User: The target is a HesB/IscA family protein from the Rhizobium/Agrobacterium group: MTSILNITAAAAERIRELAVANDGKPLRLSVVKSGCSGNKYDMKFVDQADPADEKVSDNGTDILVDPHSLLMVFGMTIDWKEDRFGRQFTFDNPLEAGRCGCGESFHV
The starting nanobody, numbered sequentially, is: QVQLQESGGGLVQAGGSLRLSCAASGGTLSKYLMAWFRQAPGKAREFAAGISRSGSRTDYEDSVKGRFTISRDNAKNTMYLQMNSLKPEDTAVYYCAADRSILDVIPDSEGDIDYWGKGTQVTVSS

The predicted pose of the binder on its target:
Amino acid sequence: MTSILNITAAAAERIRELAVANDGKPLRLSVVKSGCSGNKYDMKFVDQADPADEKVSDNGTDILVDPHSLLMVFGMTIDWKEDRFGRQFTFDNPLEAGRCGCGESFHV
Amino acid sequence: QVQLQESGGGLVQAGGSLRLSCAASGGTLSKYLMAWFRQAPGKAREFAAGISRSGSRTDYEDSVKGRFTISRDNAKNTMYLQMNSLKPEDTAVYYCAADRSILDVIPDSEGDIDYWGKGTQVTVSS
């Protein structure tokens, strides 16, 4: 079975914590256009799953993926990192060619 | 579920100033990344300004940089757009927008937005 993307144990644990705070709603990942002439990741809890969304399961958690974004995120790893500037999700995407100067958007 | 109401629009001469407000009810603005979008007649709705949950980070569309200032007062559950040095091309309906993304990325696309206000008209005469 081919995995669309990977979710580390740290990220999965953080997603489960946030799901409790968000009434158990499903978390949805998409890639949207950015004002930096590129793409950016978006993750938000949605009121209910869209039947067209792809479900990804890893490390005991599920997320939904926008089908229009699938080719842009295939093989990506979602991680949760803590550094001197805070705690944040990170996206290790082998398809990325670069990011804008602000670091918030990417192109392939 | 949050509801957004804009105010402060109107008619102003070129070079003038307006301050738009966006009040929230039914929810707490501090949970959301916020933005102002605008739609000129016959055009798509486009990003004008955005602000992080805490207010510490802002971003602006190039044509409004230096003239518009977005801010928020989470204690008053309100967001603002100060618009100075207004030009006729700033004429548009201005929309308050909220993004519930768990990522701390300023919402500069319509696809990011979960909740929209009803809009307020700003008309800049020459």

Reply: Every structure and binding outcome here is computed, not measured.

User: Would R57→Y + I102→E + L103→I bind better or worse than the starting parent?

Reply: Far worse, by prediction, with no reliable pose. The parent's CDR2 residue R57 forms a salt bridge with target E104, which tyrosine cannot do. In CDR3, I102 rests on target L27, M43, F45 and F89, and L103 on target Y41, D42, M43, F89 and F91. Burying glutamate in this largely hydrophobic patch is probably costly.

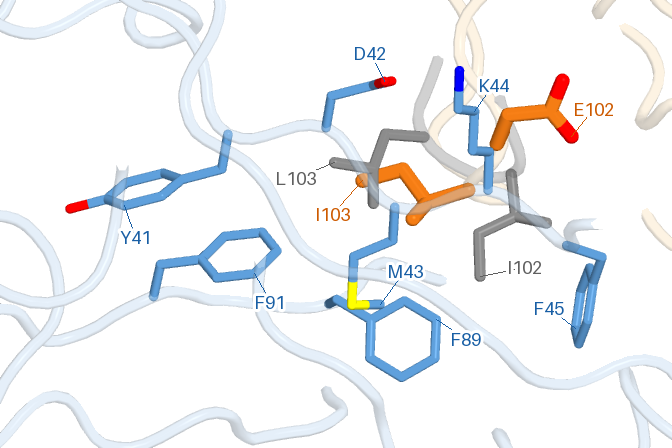
L103→I and I102→E near target M43, F89 and F91, with old side chains gray, new ones orange and target residues blue. The close-ups each come from a single predicted structure, whose polar contacts are dashed; the description keeps to bonds found in a majority of the models.

User: Is S101→G + I102→F an upgrade?

Reply: No, it's a large predicted downgrade, and the pose is uncertain. The parent's S101, in CDR3, hydrogen-bonds to target D42 and the M43 backbone. Glycine lacks its hydroxyl, and phenylalanine may crowd the space isoleucine fills.

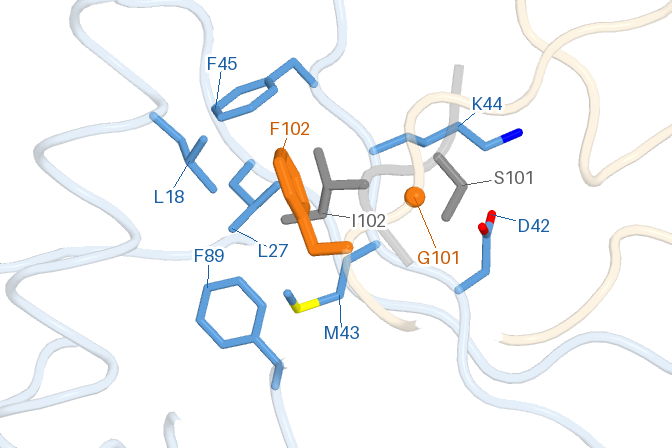
I102→F and S101→G near target L27, D42, M43 and F45.

User: Does S101→H + S109→E disrupt association?

Reply: Yes, severely, in a prediction that yields no dependable pose. CDR3's S109 only grazes target K33, so I suspect the ring replacing S101's small hydrogen-bonding side chain, though the pair doesn't isolate it.

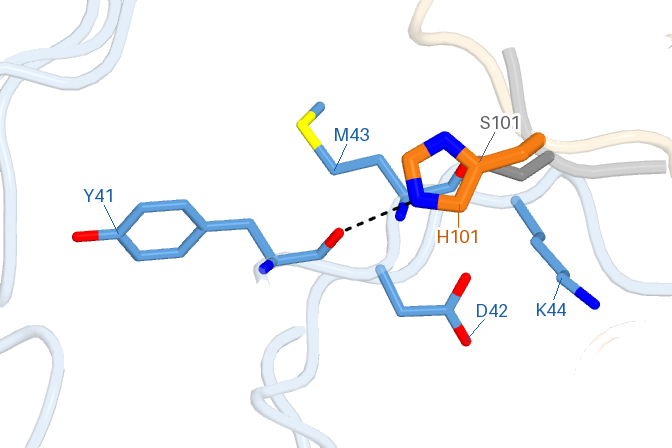
S101→H near target D42, M43 and K44.

User: Would R100→G + I106→A, both in CDR3, bind better or worse?

Reply: Worse, the prediction says, leaving the placement unclear. Glycine gives up R100's salt bridge with target D47, though it also removes a charge near target K25. I106 bonds to target K40 through its backbone, which alanine retains, so its part is harder to explain.

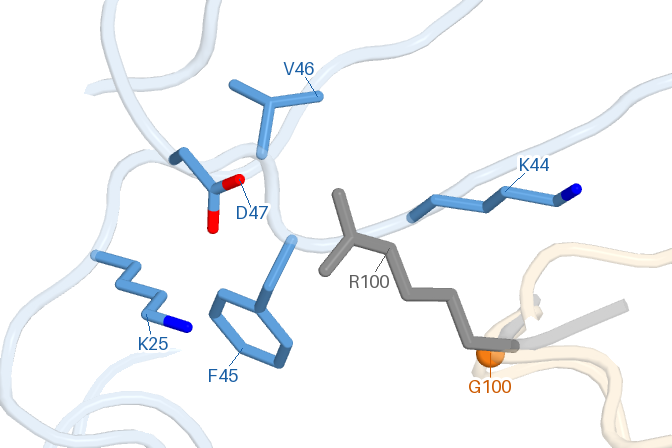
R100→G near target K25 and D47.

User: Is R100→Y + S101→N + D108→W an improvement?

Reply: No, it's a steep computed downgrade without a settled pose. Aromatic rings cannot replace the salt bridges from R100 to target D47 and from CDR3's D108 to target K40. Asparagine may also be too large for S101's spot.

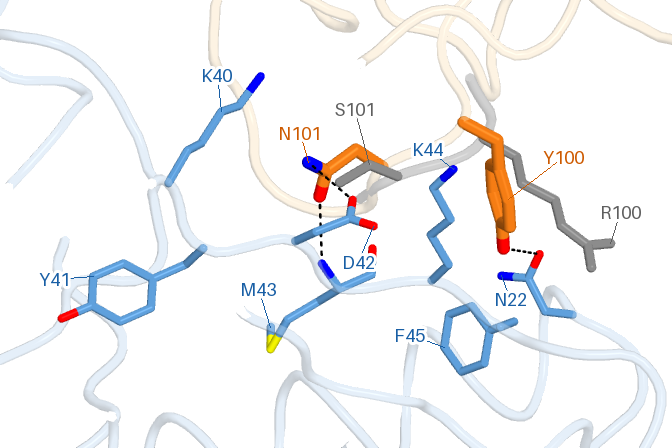
S101→N and R100→Y near target D42, M43 and K44.

User: Does S101→Q + D114→Q disrupt association?

Reply: Yes, predicted association weakens, and no pose is convincing. The parent's D114, in CDR3, pairs with target K44. Glutamine removes that charge and, at 101, may overreach serine's hydrogen-bond partners.

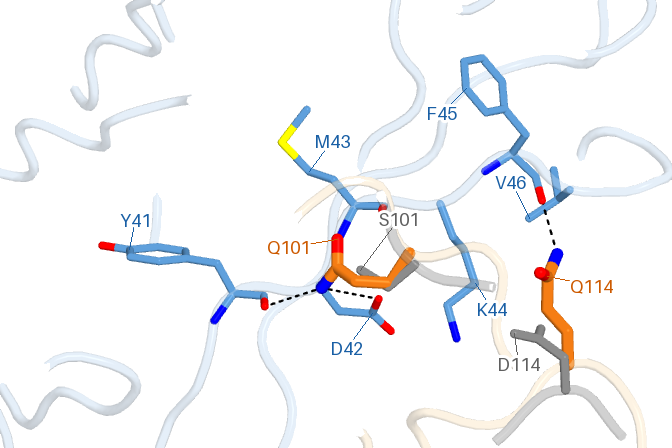
S101→Q and D114→Q near target D42, M43 and K44.

User: Would I102→W + G111→L bind better or worse?

Reply: Much worse, as modelled, with no trustworthy pose. Tryptophan is hydrophobic but may be too bulky for I102's patch. Leucine also adds bulk where CDR3's G111 skims target V32 and K44.

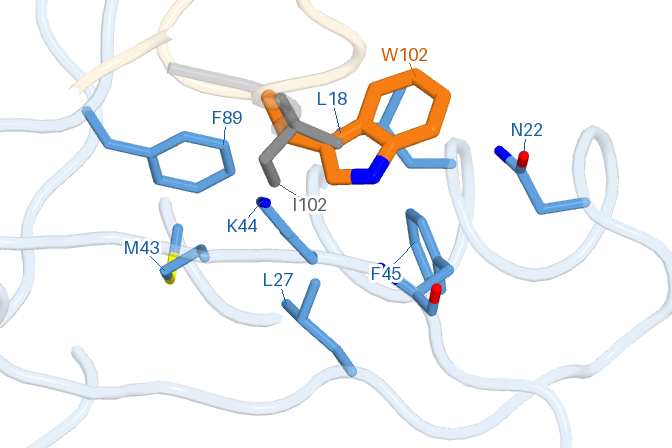
I102→W near target L27, M43, F45 and F89.

User: Is L103→Y + D108→G an upgrade?

Reply: No, it's a major predicted downgrade, and the placement is unresolved. Tyrosine brings a polar-tipped ring where leucine meets target F89 and F91. Glycine forfeits D108's bonds to target K40 and the G35 backbone. Either could be responsible.

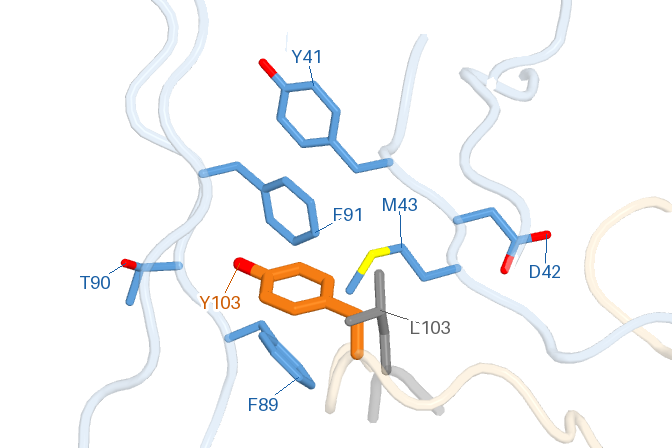
L103→Y near target Y41, M43, F89 and F91.

User: Does S101→N + I102→D disrupt association?

Reply: Yes, badly, according to the prediction, which finds no firm pose. Aspartate offers charge to the target's greasy I102 site, while asparagine may upset S101's hydrogen bonds next door.

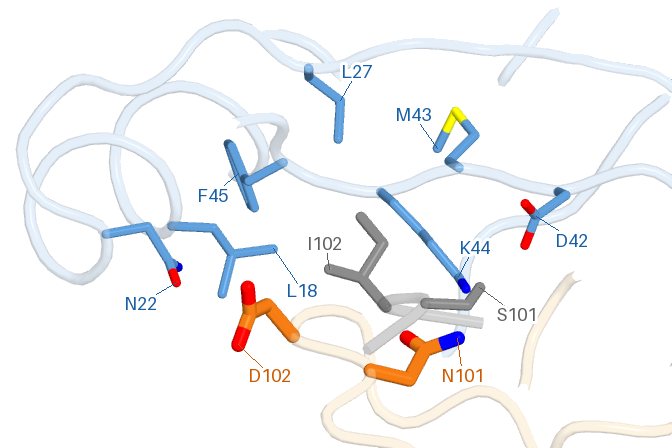
I102→D and S101→N near target L27, D42, M43 and F45.

User: Would I102→M + D108→Q + S109→Q bind better or worse?

Reply: Far worse, by prediction, again without a reliable pose. Methionine keeps I102's hydrophobicity but not its branched shape, and Q108 has no charge for target K40. This candidate cannot tell us whether methionine alone is tolerated.

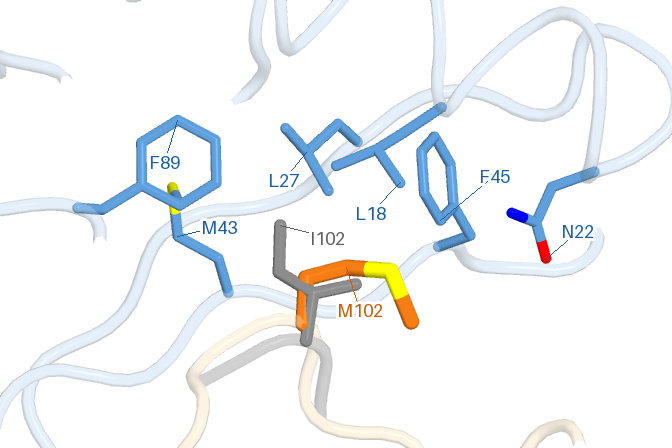
I102→M near target L27, M43, F45 and F89.

User: Is T28→S + D112→E an upgrade?

Reply: Yes, it's a large predicted upgrade and becomes the parent. In CDR3, E112 keeps aspartate's salt bridge to target K40 and backbone bond to K44, and now also leans on target V32. Its extra carbon plausibly helps, since CDR1 position 28 has no steady contact either way, but neither mutation is tried alone.

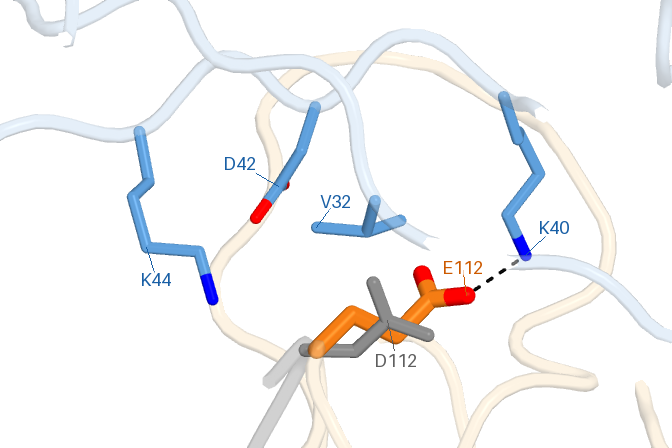
D112→E near target V32, K40, D42 and K44.

User: Does I106→H + D108→L disrupt association?

Reply: Yes, computed association suffers greatly, and the pose becomes doubtful. In this parent, I106 lies against target E104 and bonds through its backbone to K40 and E104. Histidine may disturb that fit, and leucine cannot keep D108's salt bridge to target K40.

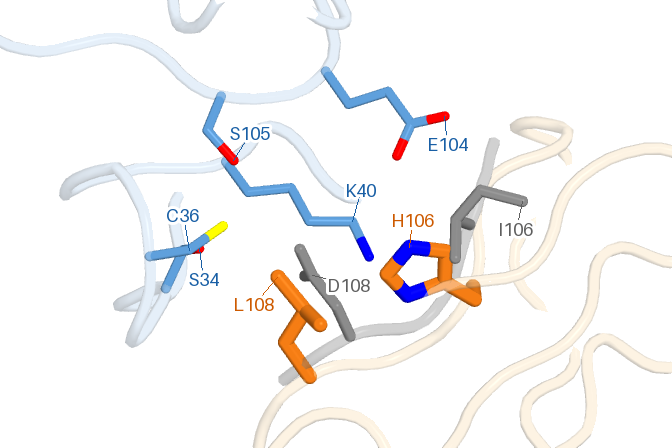
D108→L and I106→H near target S34, K40 and E104.

User: Would K31→R + R53→K + V105→G bind better or worse?

Reply: Better, by prediction, so all three carry forward. In CDR1, R31 gains a hydrogen bond to target N22, perhaps through arginine's longer reach. CDR2 position 53 still has no steady contact, and CDR3's G105 only brushes target E104, where valine packed. The binder's E112 also sits less close to the like-charged target D42. Credit can't be assigned to one mutation.

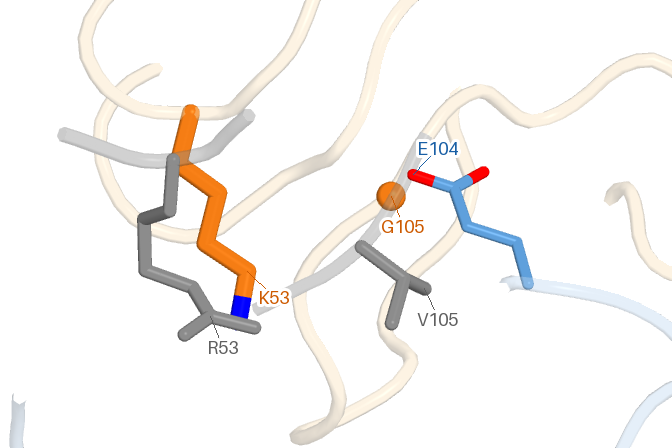
V105→G and R53→K, with target E104.

User: Is R57→N + I102→F + E112→W an upgrade?

Reply: No, it's a sharp predicted downgrade with no credible pose. It removes the charges that pair R57 with target E104 and E112 with target K40, and again puts a ring in I102's place.

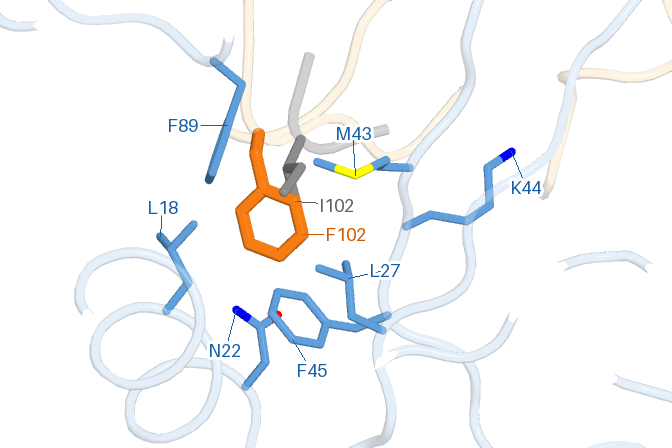
I102→F, laid onto the earlier design's pose, near target L27, M43, F45 and F89.

User: Does D99→S + G111→E, both in CDR3, disrupt association?

Reply: No, predicted association is promoted, and this becomes the parent. E111 nestles against target V32 and K33 and hydrogen-bonds to the K33 backbone, where glycine had no steady contact. S99 gives up a salt bridge with target K44 but removes a negative charge near target D42. New contact and reduced repulsion may both contribute.

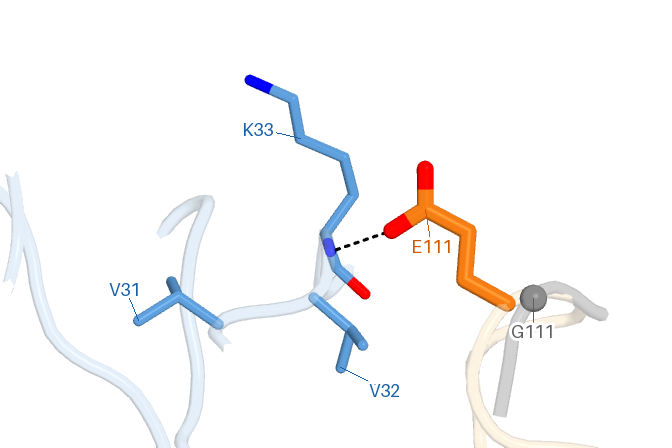
G111→E near target V31, V32 and K33.

User: Would R57→K + G105→Q bind better or worse?

Reply: Neither; the prediction is about the same, so the parent stays. Lysine preserves the salt bridge to target E104. Q105 adds packing on target K40 and E104 and a hydrogen bond to the Y41 backbone, yet the pair brings no net gain.

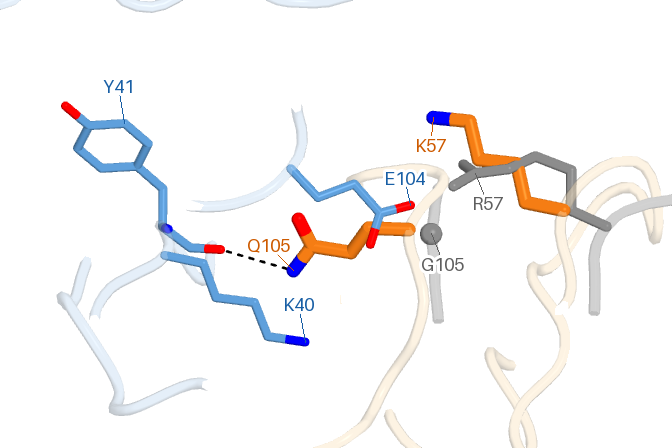
G105→Q and R57→K near target K40, Y41 and E104.

User: Is L103→F + I106→L an upgrade?

Reply: No, it's a large modelled downgrade. F103 still meets target F89 and F91 but loses Y41, and L106 keeps its backbone bond to target K40 but not to E104. The binder's S101 also loses its bond to the target M43 backbone. Although E112 gains packing on target K40, the new shapes seem to unseat the loop.

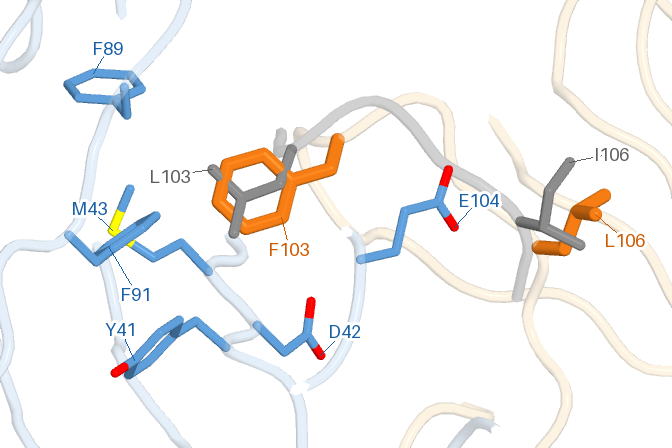
L103→F and I106→L near target Y41, F89, F91 and E104.

User: Does R100→F + D114→R disrupt association?

Reply: Yes, heavily, by prediction. F100 loses the salt bridge to target D47 and makes only glancing contacts. R114 picks up D47 but abandons target K44, and the binder's E112 loses its backbone bond to K44. Added contacts from R57 and D108 don't compensate, which suggests that the placement of the charges matters.

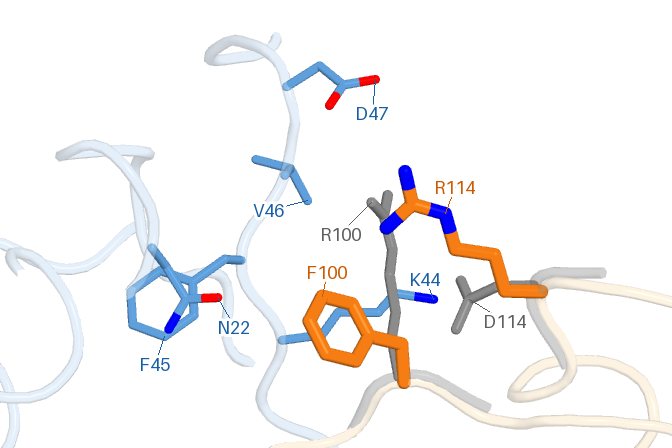
R100→F and D114→R near target K44, F45 and D47.

User: Which design is best overall?

Reply: The one carrying T28→S + K31→R + R53→K + D99→S + V105→G + G111→E + D112→E. It is predicted to bind far better than the start, with a confidently modelled interface.

Its sequence is: QVQLQESGGGLVQAGGSLRLSCAASGGSLSRYLMAWFRQAPGKAREFAAGISKSGSRTDYEDSVKGRFTISRDNAKNTMYLQMNSLKPEDTAVYYCAASRSILDGIPDSEEEIDYWGKGTQVTVSS

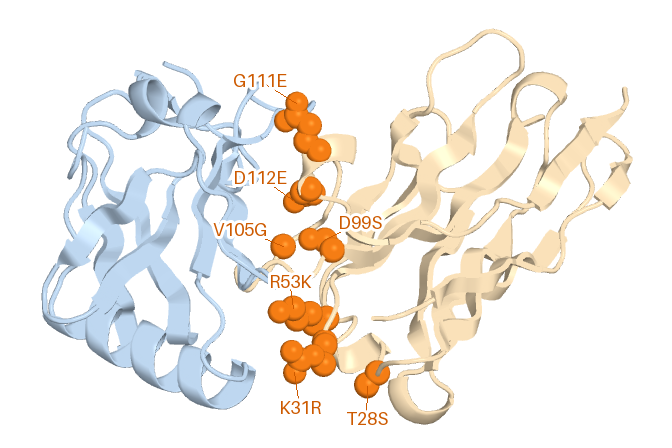
The final complex, with the target pale blue, the binder pale orange and side chains that differ from the start as orange spheres.

User: What does this target want from a binder?

Reply: The predictions favor a CDR3 core of small, hydrogen-bonding S101 against target D42 and M43, with aliphatic I102 and L103 on the target's L27, M43, F45, F89 and F91 patch. Beside it, I106 supplies backbone bonds to target K40 and E104.

Around that core they favor matched charges: binder D108 and E112 for target K40, D114 for K44, R100 for D47, and arginine or lysine at 57 for E104. The gains come with longer side chains at the rim, namely R31 reaching target N22 and E111 reaching target V32 and K33, while binder position 105 appears permissive.

They argue against enlarging 101, placing charges or rings at 102, placing rings at 103, and removing the salt bridges at 100, 108 or 114. Since every candidate combines mutations, these preferences for individual positions remain inferences.